# Minibinder design against a bacterial cupin type-2 domain protein

The surface the binder covers on this bacterial cupin type-2 domain-containing protein is made mostly of loops, with a few residues from neighboring strands. The binder is an 87-residue minibinder that lays its second and third helices, and the loop between them, across this surface. All structures and binding effects described here come from computation, and none is an experimental finding.

Target sequence: MEIRRADSRPSSKGPDEYFTGSVRIDPLIEAPDPARVRASSVTFEPGARTAWHTHPLGQTLIVTAGRGWVQEWGGPKKEIGPGDVVWIPPGVKHWHGATSTTQMTHIAIQEAFEGKAVEWLEKVSDEEYDA

Starting binder: SGMESAEELKRRLIAEGLTAAERKPLLQYNKHYAWREEVREKLERRLAAGSKHPRMLRRLIEAADEYRAEIVEERAEAAEEAIRRKR

Co-folded model of the target and the binder:
Amino acid sequence: MEIRRADSRPSSKGPDEYFTGSVRIDPLIEAPDPARVRASSVTFEPGARTAWHTHPLGQTLIVTAGRGWVQEWGGPKKEIGPGDVVWIPPGVKHWHGATSTTQMTHIAIQEAFEGKAVEWLEKVSDEEYDA
Amino acid sequence: SGMESAEELKRRLIAEGLTAAERKPLLQYNKHYAWREEVREKLERRLAAGSKHPRMLRRLIEAADEYRAEIVEERAEAAEEAIRRKR
Repeated sequence: MEIRRADSRPSSKGPDEYFTGSVRIDPLIEAPDPARVRASSVTFEPGARTAWHTHPLGQTLIVTAGRGWVQEWGGPKKEIGPGDVVWIPPGVKHWHGATSTTQMTHIAIQEAFEGKAVEWLEKVSDEEYDA
Repeated sequence: SGMESAEELKRRLIAEGLTAAERKPLLQYNKHYAWREEVREKLERRLAAGSKHPRMLRRLIEAADEYRAEIVEERAEAAEEAIRRKR
């Protein structure tokens, strides 16, 4: 059994290639083989968001603080807040991030398949974000 | 098994009196459907090319088909609701 203490885990900045605005990624677990689960706590500053992307085995988001957006390609933008749980099925093109006025933090849980847990696509434009 | 084309749907919704703003979210479902079709095709090609995980690929293909069917149904329900509100 391993305990990963809250104050012992380094954080990183979300890469500009795959994120717009300021994003902090706090790793929670990267399970060793043969497990596949990967989880992080992700904090978006107001207006910050992911690119469009997919997860080969889906993704679970658990909002822990603030207010944010989630949107499927071709679907409506939906607001999410603390305690909300979002299931994004395998292969669904989507994005998520903070509202324009609030920070948002969520846990993200996904699984690796064939060595990949995510496929990054195009950036979410300001026009798409504000729609 | 197919999604009504965006052009056909647009004409039908205009005939029902929906505005461009009311039609846009319904027409967007065609984008989602087309994406799921692309995902399915990609998974089929990976399966045909040989994979260490053929059972998982077949399950993912089945899931893609299920989601496409759900998108068709969801749009039909959303369109009926939008038309009803217009009447």

At the start, binder helix 2 runs from the target's Glu72, Trp73 and Gly74, past Gly91 and Lys93, to Glu114 and Glu119. The binder's loop and helix 3 face target Phe113, Leu57, Pro89 and Pro90. Mutations always refer to the binder, and each variant is made from the running best and compared with it.

Variant 1. A20P, H32R, A63E and A79V together boost binding, by the model's estimate. Binder His32, in helix 2, forms a hydrogen bond with target Glu72. The longer, positively charged Arg32 makes a salt bridge with that glutamate and also rests against target Gly74. In helix 3, the new Glu63 reaches target Pro90, while positions 20 and 79 have no lasting contact before or after. Binder Lys31, Arg36 and Tyr67 also gain contacts, with target Gly74, Val92 and Glu72 respectively. The salt bridge is a plausible source of the gain, but no mutation is tested alone. All four are carried forward.

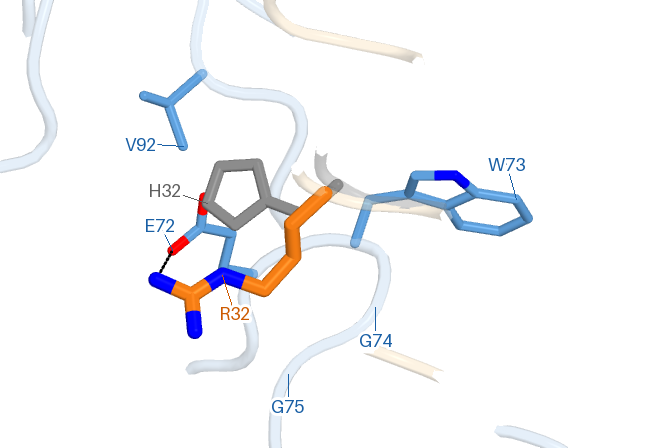
H32R beside target Glu72, Trp73, Gly74 and Val92, with the old side chain in gray, the new one in orange and target residues in blue. Each close-up shows one of several predicted models, with close polar atoms joined by dashes; some don't hold up in repeat predictions, and the text doesn't count them.

Variant 2. The R32D mutant looks like a large step backward in predicted binding. Arg32 pairs with target Glu72 and lies against Gly74, but with aspartate the model cannot place the binder reliably, so there are no new contacts to read. A short, negative side chain facing a glutamate probably gives up the attraction and adds repulsion. Arg32 stays.

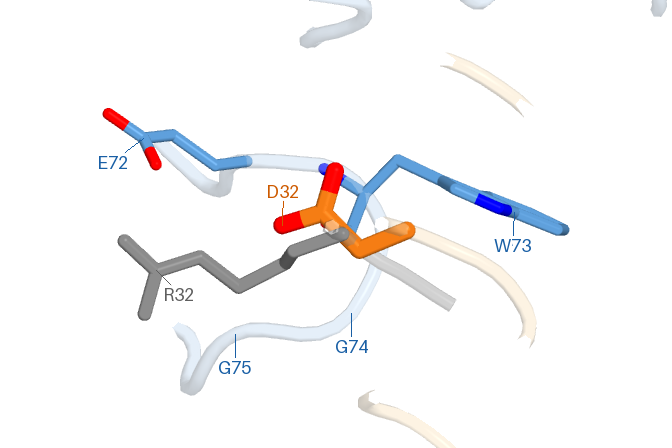
R32D with target Glu72, Trp73, Gly74 and Gly75.

Variant 3. For predicted binding to the target, R32T with Y67N is harmful. Thr32 still touches target Glu72 and hydrogen bonds to the Trp73 backbone, but it has no charge for a salt bridge. In helix 3, Tyr67 hydrogen bonds to target Glu72 and leans on Val92, whereas the smaller Asn67 has no stable contact. Binder Arg36 pairs with Glu72 instead, giving up its hydrogen bonds to the backbone of target Pro90 and Gly91. Either mutation could account for the decline, and neither is kept.

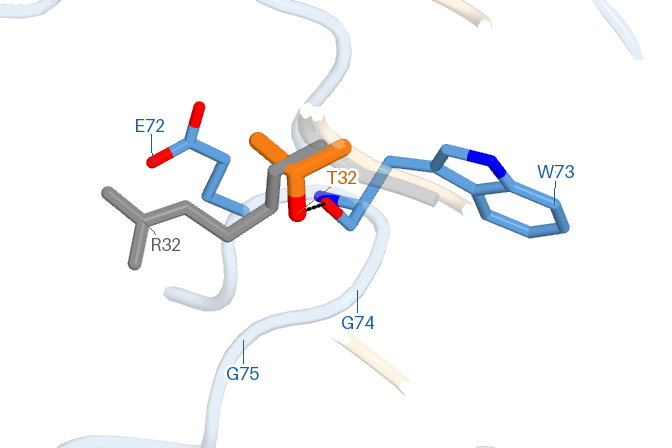
R32T with target Glu72, Trp73, Gly74 and Gly75.

Variant 4. R32M with R36Y makes predicted binding much weaker. Met32 preserves the contact with target Glu72 and Gly74 but lacks the salt bridge. One helical turn along, binder Tyr36 stays against target Val92 and trades the arginine's backbone hydrogen bonds for one to Glu72. Since methionine covers the same residues as arginine, the result suggests that charge matters at position 32, although the bulky tyrosine may share the blame. The running best is unchanged.

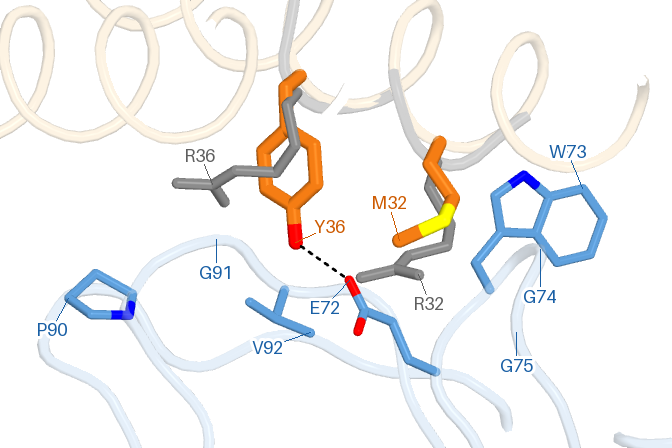
R32M and R36Y with target Glu72, Gly74, Pro90, Gly91 and Val92.

Variant 5. The model estimates that W35R with Y67Q sharply diminishes binding. Binder Trp35, in helix 2, sets its broad ring against target Thr54, Lys93 and Leu121 and hydrogen bonds to the Gly91 backbone. Arg35 only grazes those residues, and Gln67 loses the tyrosine's hold on target Glu72 and Val92. Flexible polar side chains probably cannot fill the space that these rigid rings occupy. Both aromatic residues stay.

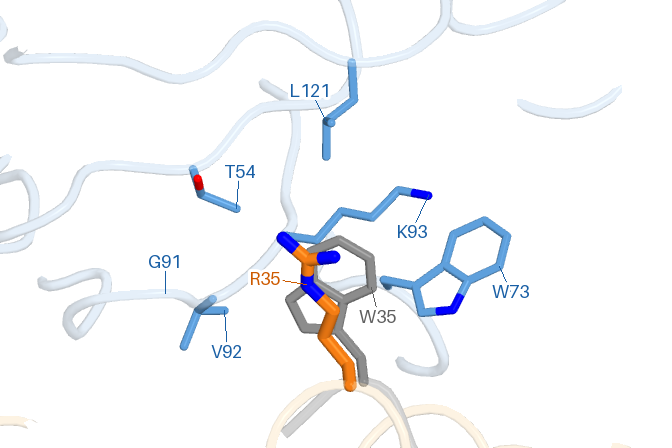
W35R with target Thr54, Gly91, Lys93 and Leu121.

Variant 6. The H53R mutant looks like an improvement in predicted binding. His53, in the binder's loop, lies against target Phe113 and Glu114. Arg53 keeps the Phe113 contact, loses the one with Glu114 and comes close to the target's own Arg36, a like charge. Elsewhere, binder Arg46 gains contact with Phe113, and binder Arg36 leaves target Val92. These mixed changes do not clearly explain the gain. H53R is carried forward.

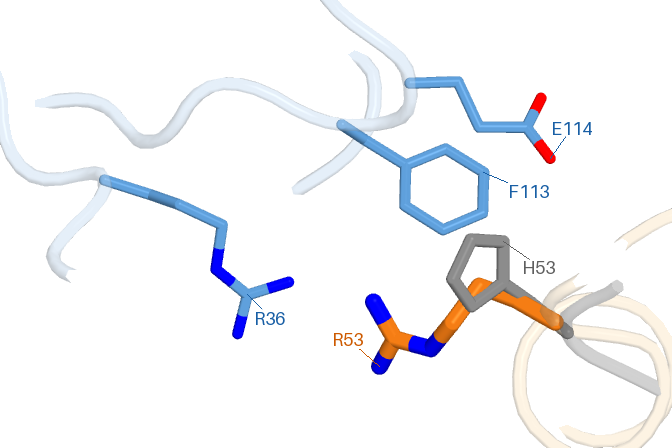
H53R with target Arg36, Phe113 and Glu114.

Variant 7. For predicted binding, R36M with R53S is beneficial. Binder Met36 gives up the hydrogen bonds to the backbone of target Pro90 and Gly91 and settles against Val92, a nonpolar partner that suits it. Ser53 still touches target Phe113 and removes the positive charge near target Arg36, though binder Arg46 loses its Phe113 contact. The gain could come from hydrophobic contact, relief of repulsion or both. The backbone bonds from position 36 appear dispensable, so their loss alone is unlikely to explain variant 4. Both mutations join the running best.

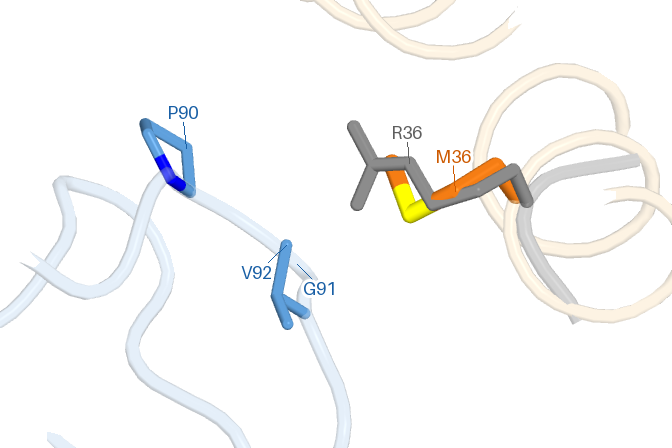
R36M with target Pro90, Gly91 and Val92.

Variant 8. L60N makes predicted binding weaker. Binder Leu60, in helix 3, sits in a hydrophobic patch formed by target Leu57, Pro90 and Phe113. Asn60 replaces those contacts with a hydrogen bond to the backbone of target Pro56, and binder Met56 picks up contact with target Leu57. The new bond apparently does not repay the loss of buried nonpolar surface. Leu60 stays.

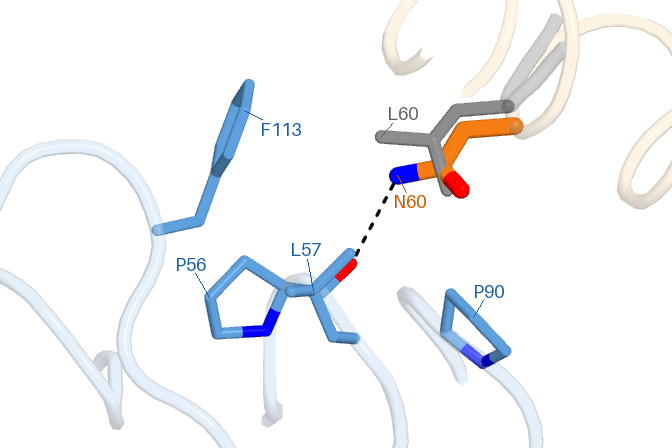
L60N with target Pro56, Leu57, Pro90 and Phe113.

Variant 9. By the model's estimate, W35E with R46H greatly diminishes binding. Glu35 touches target Trp73 and Lys93 but loses the tryptophan's contacts with Thr54 and Leu121 and its bond to the Gly91 backbone. Further along helix 2, His46 makes a hydrogen bond to target Glu114 where Arg46 has a salt bridge. The missing ring is a likely cause, as in variant 5, though the weaker pairing at position 46 may contribute. Neither mutation is kept.

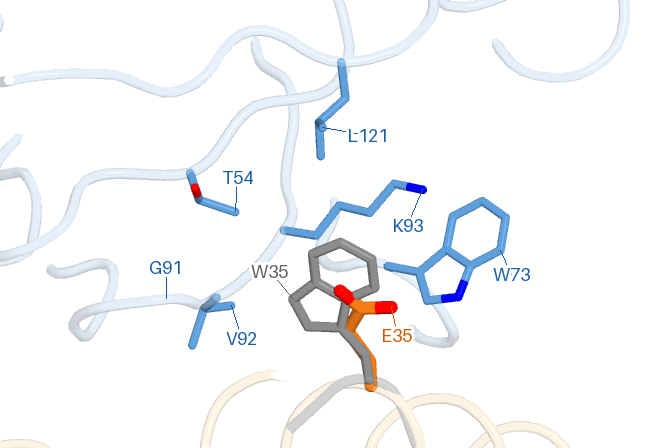
W35E with target Thr54, Trp73, Gly91, Lys93 and Leu121.

Variant 10. The mutant carrying R32K and K42R looks like a wash in predicted binding. Lys32 reproduces the arginine's salt bridge with target Glu72 and its contact with Gly74. Arg42, also in helix 2, takes over the lysine's salt bridge with target Glu119. Both sites seem to accept either long, positively charged side chain. The running best keeps Arg32 and Lys42.

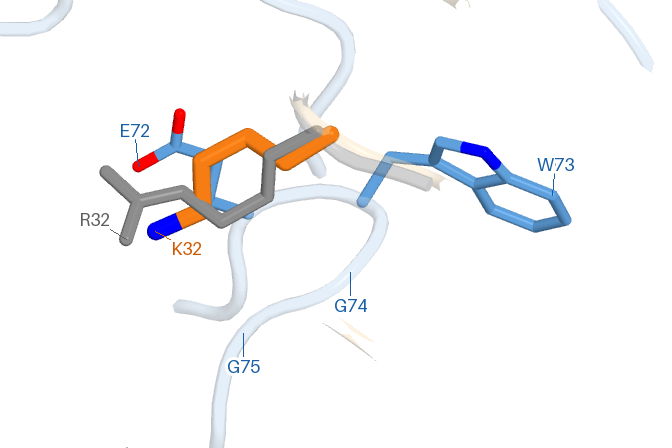
R32K with target Glu72, Trp73, Gly74 and Gly75.

Variant 11. For predicted binding to the target, Q28S with Y29Q is beneficial. Both positions lie early in helix 2, facing target Gly74. Gln28 simply rests against the glycine, and Tyr29 hardly reaches it. Ser28 keeps the contact and adds a hydrogen bond to the Gly74 backbone, and Gln29 bonds to that backbone too, while binder Trp35 loses contact with target Trp73. Glycine has no side chain to shield its backbone, which may be why these polar residues suit it. The pair is carried forward.

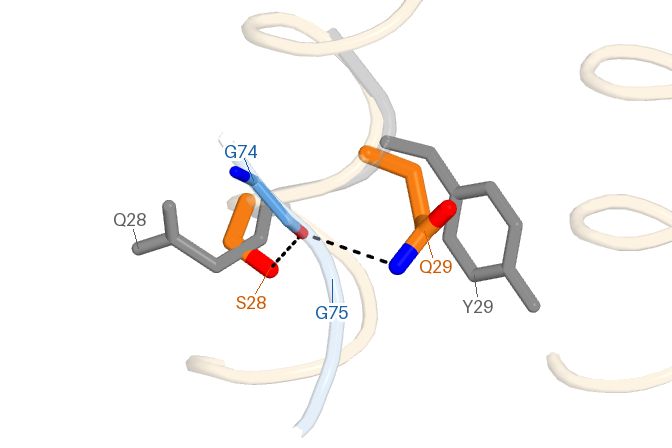
Q28S and Y29Q with target Gly74 and Gly75.

Variant 12. S53E leaves predicted binding about the same. Like Ser53, Glu53 touches target Phe113, and it adds a salt bridge with target Arg36. Binder Arg46 also regains contact with Phe113. A charge pair on a loop may gain little over the same charges surrounded by water. Together with variant 6, this suggests that charge at position 53 matters little, and it weakens relief of repulsion as the explanation for variant 7. Ser53 stays.

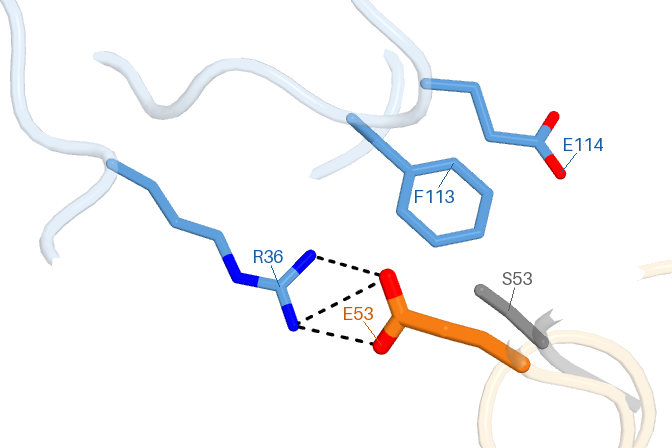
S53E with target Arg36, Phe113 and Glu114.

Variant 13. The model estimates that R32N with E63N strongly diminishes binding. Asn32 leaves target Glu72 and Gly74 for Val92 and Lys93, bonding to the Lys93 backbone. Asn63 bonds to the backbone of target Pro90, which Glu63 only brushes. Neighboring contacts rearrange: binder Asn30 bonds to target Glu72 and Lys31 to the Trp73 backbone, while Ser28 and Gln29 lose their bonds to Gly74. This suggests that Arg32 helps hold this end of helix 2 in position, and that the new hydrogen bonds are a poor substitute. The running best is unchanged.

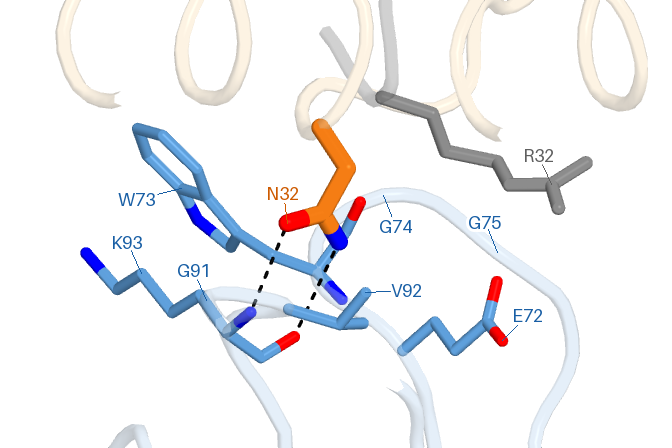
R32N with target Glu72, Gly74, Val92 and Lys93.

Variant 14. The mutant combining W35D, V39T, R46Q and Y67F looks like a major step backward in predicted binding. The model finds no dependable arrangement for the complex, so only the original contacts can be described. The mutations remove the Trp35 ring, put a polar group where Val39 meets target Gly91, neutralize the partner of target Glu114 and delete the Tyr67 hydroxyl that bonds to target Glu72. Losing Trp35 fits earlier declines, but the four effects cannot be separated. None is kept.

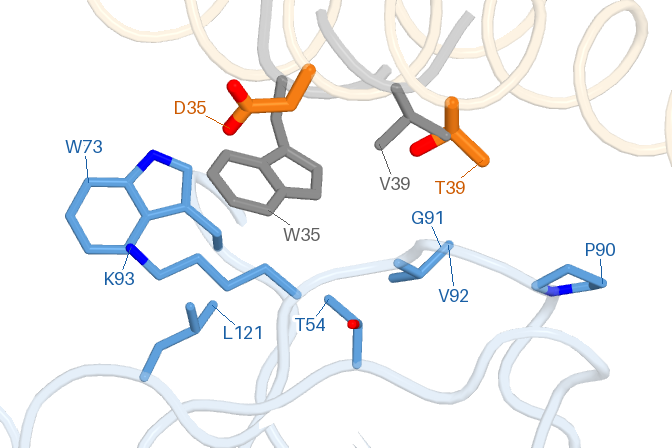
W35D and V39T with target Thr54, Gly91, Lys93 and Leu121.

Variant 15. For predicted binding, S28T with R32E is harmful. Thr28 keeps the serine's contact and hydrogen bond with target Gly74. Glu32 turns the salt bridge with target Glu72 into a meeting of like charges, and binder Gln29, Lys31 and Tyr67 each lose an interaction nearby. The charge reversal is the likelier cause. The decline is smaller than in variants 2, 4 and 13, so charge alone does not set the size of the loss. Ser28 and Arg32 stay.

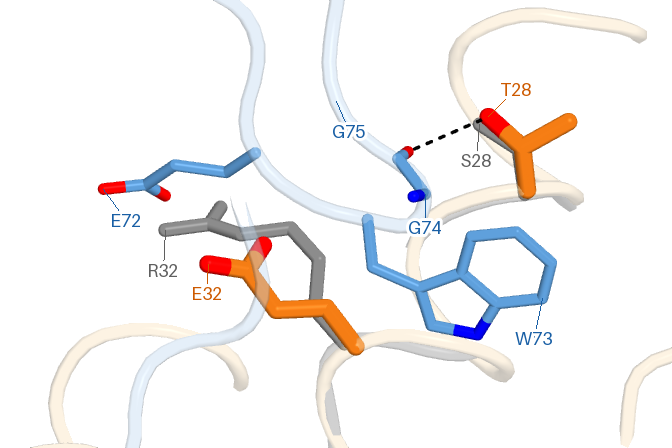
R32E and S28T with target Glu72, Trp73, Gly74 and Gly75.

Variant 16. S28D makes no real difference to predicted binding. Asp28 stays against target Gly74 but lacks the serine's hydrogen bond to its backbone. That bond therefore seems optional, which hints that the gain in variant 11 owes more to Gln29 or to a shorter side chain at position 28. The running best keeps Ser28.

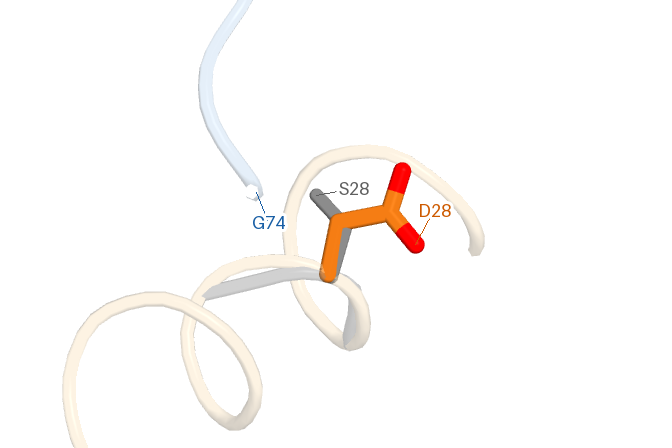
S28D with target Gly74.

Variant 17. By the model's estimate, K31W with W35D severely diminishes binding. Binder Lys31, in helix 2, lies along target Trp73 and Gly74, whereas Trp31 only skims Trp73. Asp35 touches Trp73 but loses the contacts with target Thr54, Gly91, Lys93 and Leu121. A tryptophan one turn earlier does not appear to stand in for Trp35. Neither mutation is kept.

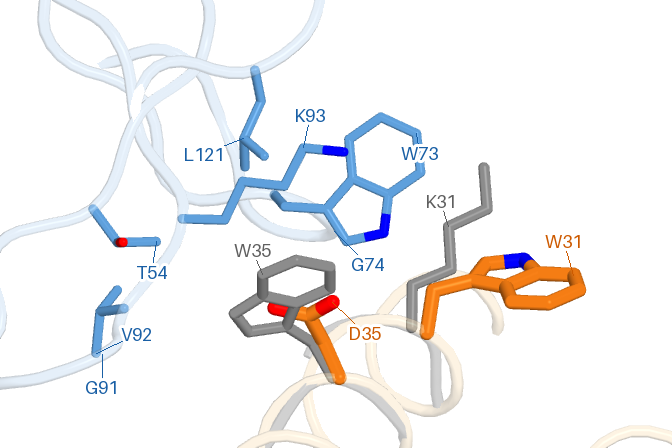
W35D and K31W with target Thr54, Trp73, Gly74, Gly91, Lys93 and Leu121.

The best design overall is variant 11, which differs from the start by A20P, Q28S, Y29Q, H32R, R36M, H53S, A63E and A79V. It is predicted to bind far better than the starting design, and its interface is modelled with confidence.

Final binder: SGMESAEELKRRLIAEGLTPAERKPLLSQNKRYAWMEEVREKLERRLAAGSKSPRMLRRLIEEADEYRAEIVEERAEAVEEAIRRKR

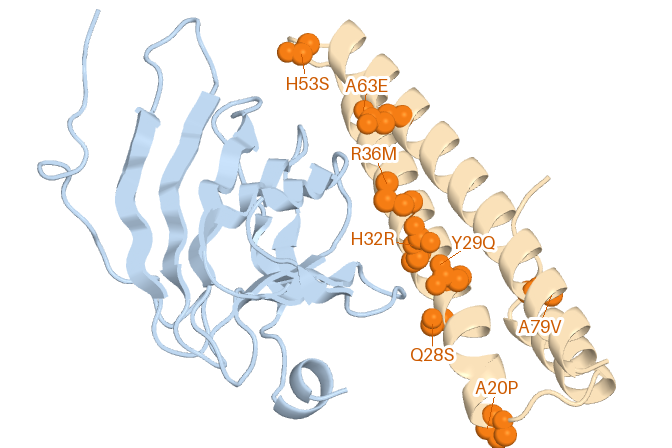
The final complex, with the target in pale blue, the binder in pale orange and side chains that differ from the start as orange spheres.

Against this target, the predictions favor a long, positive side chain at binder position 32, either arginine or lysine, paired with target Glu72. They also favor tryptophan at 35, against target Thr54, Lys93 and Leu121, and leucine at 60, in the patch around target Leu57 and Pro90. Every variant that replaces Trp35 fares much worse, although each carries other mutations too.

Around these positions, the favored design has polar residues at 28 and 29 facing target Gly74, methionine at 36 against Val92, arginine at 46 paired with Glu114, and tyrosine at 67 spanning Glu72 and Val92. These choices rest on variants with several mutations and are less certain. Position 53 touches target Phe113 with every side chain tried and tolerates either charge.

The predictions argue against acidic or neutral replacements for Arg32, charged replacements for Trp35, and trading the hydrophobic contacts of Leu60 for a hydrogen bond.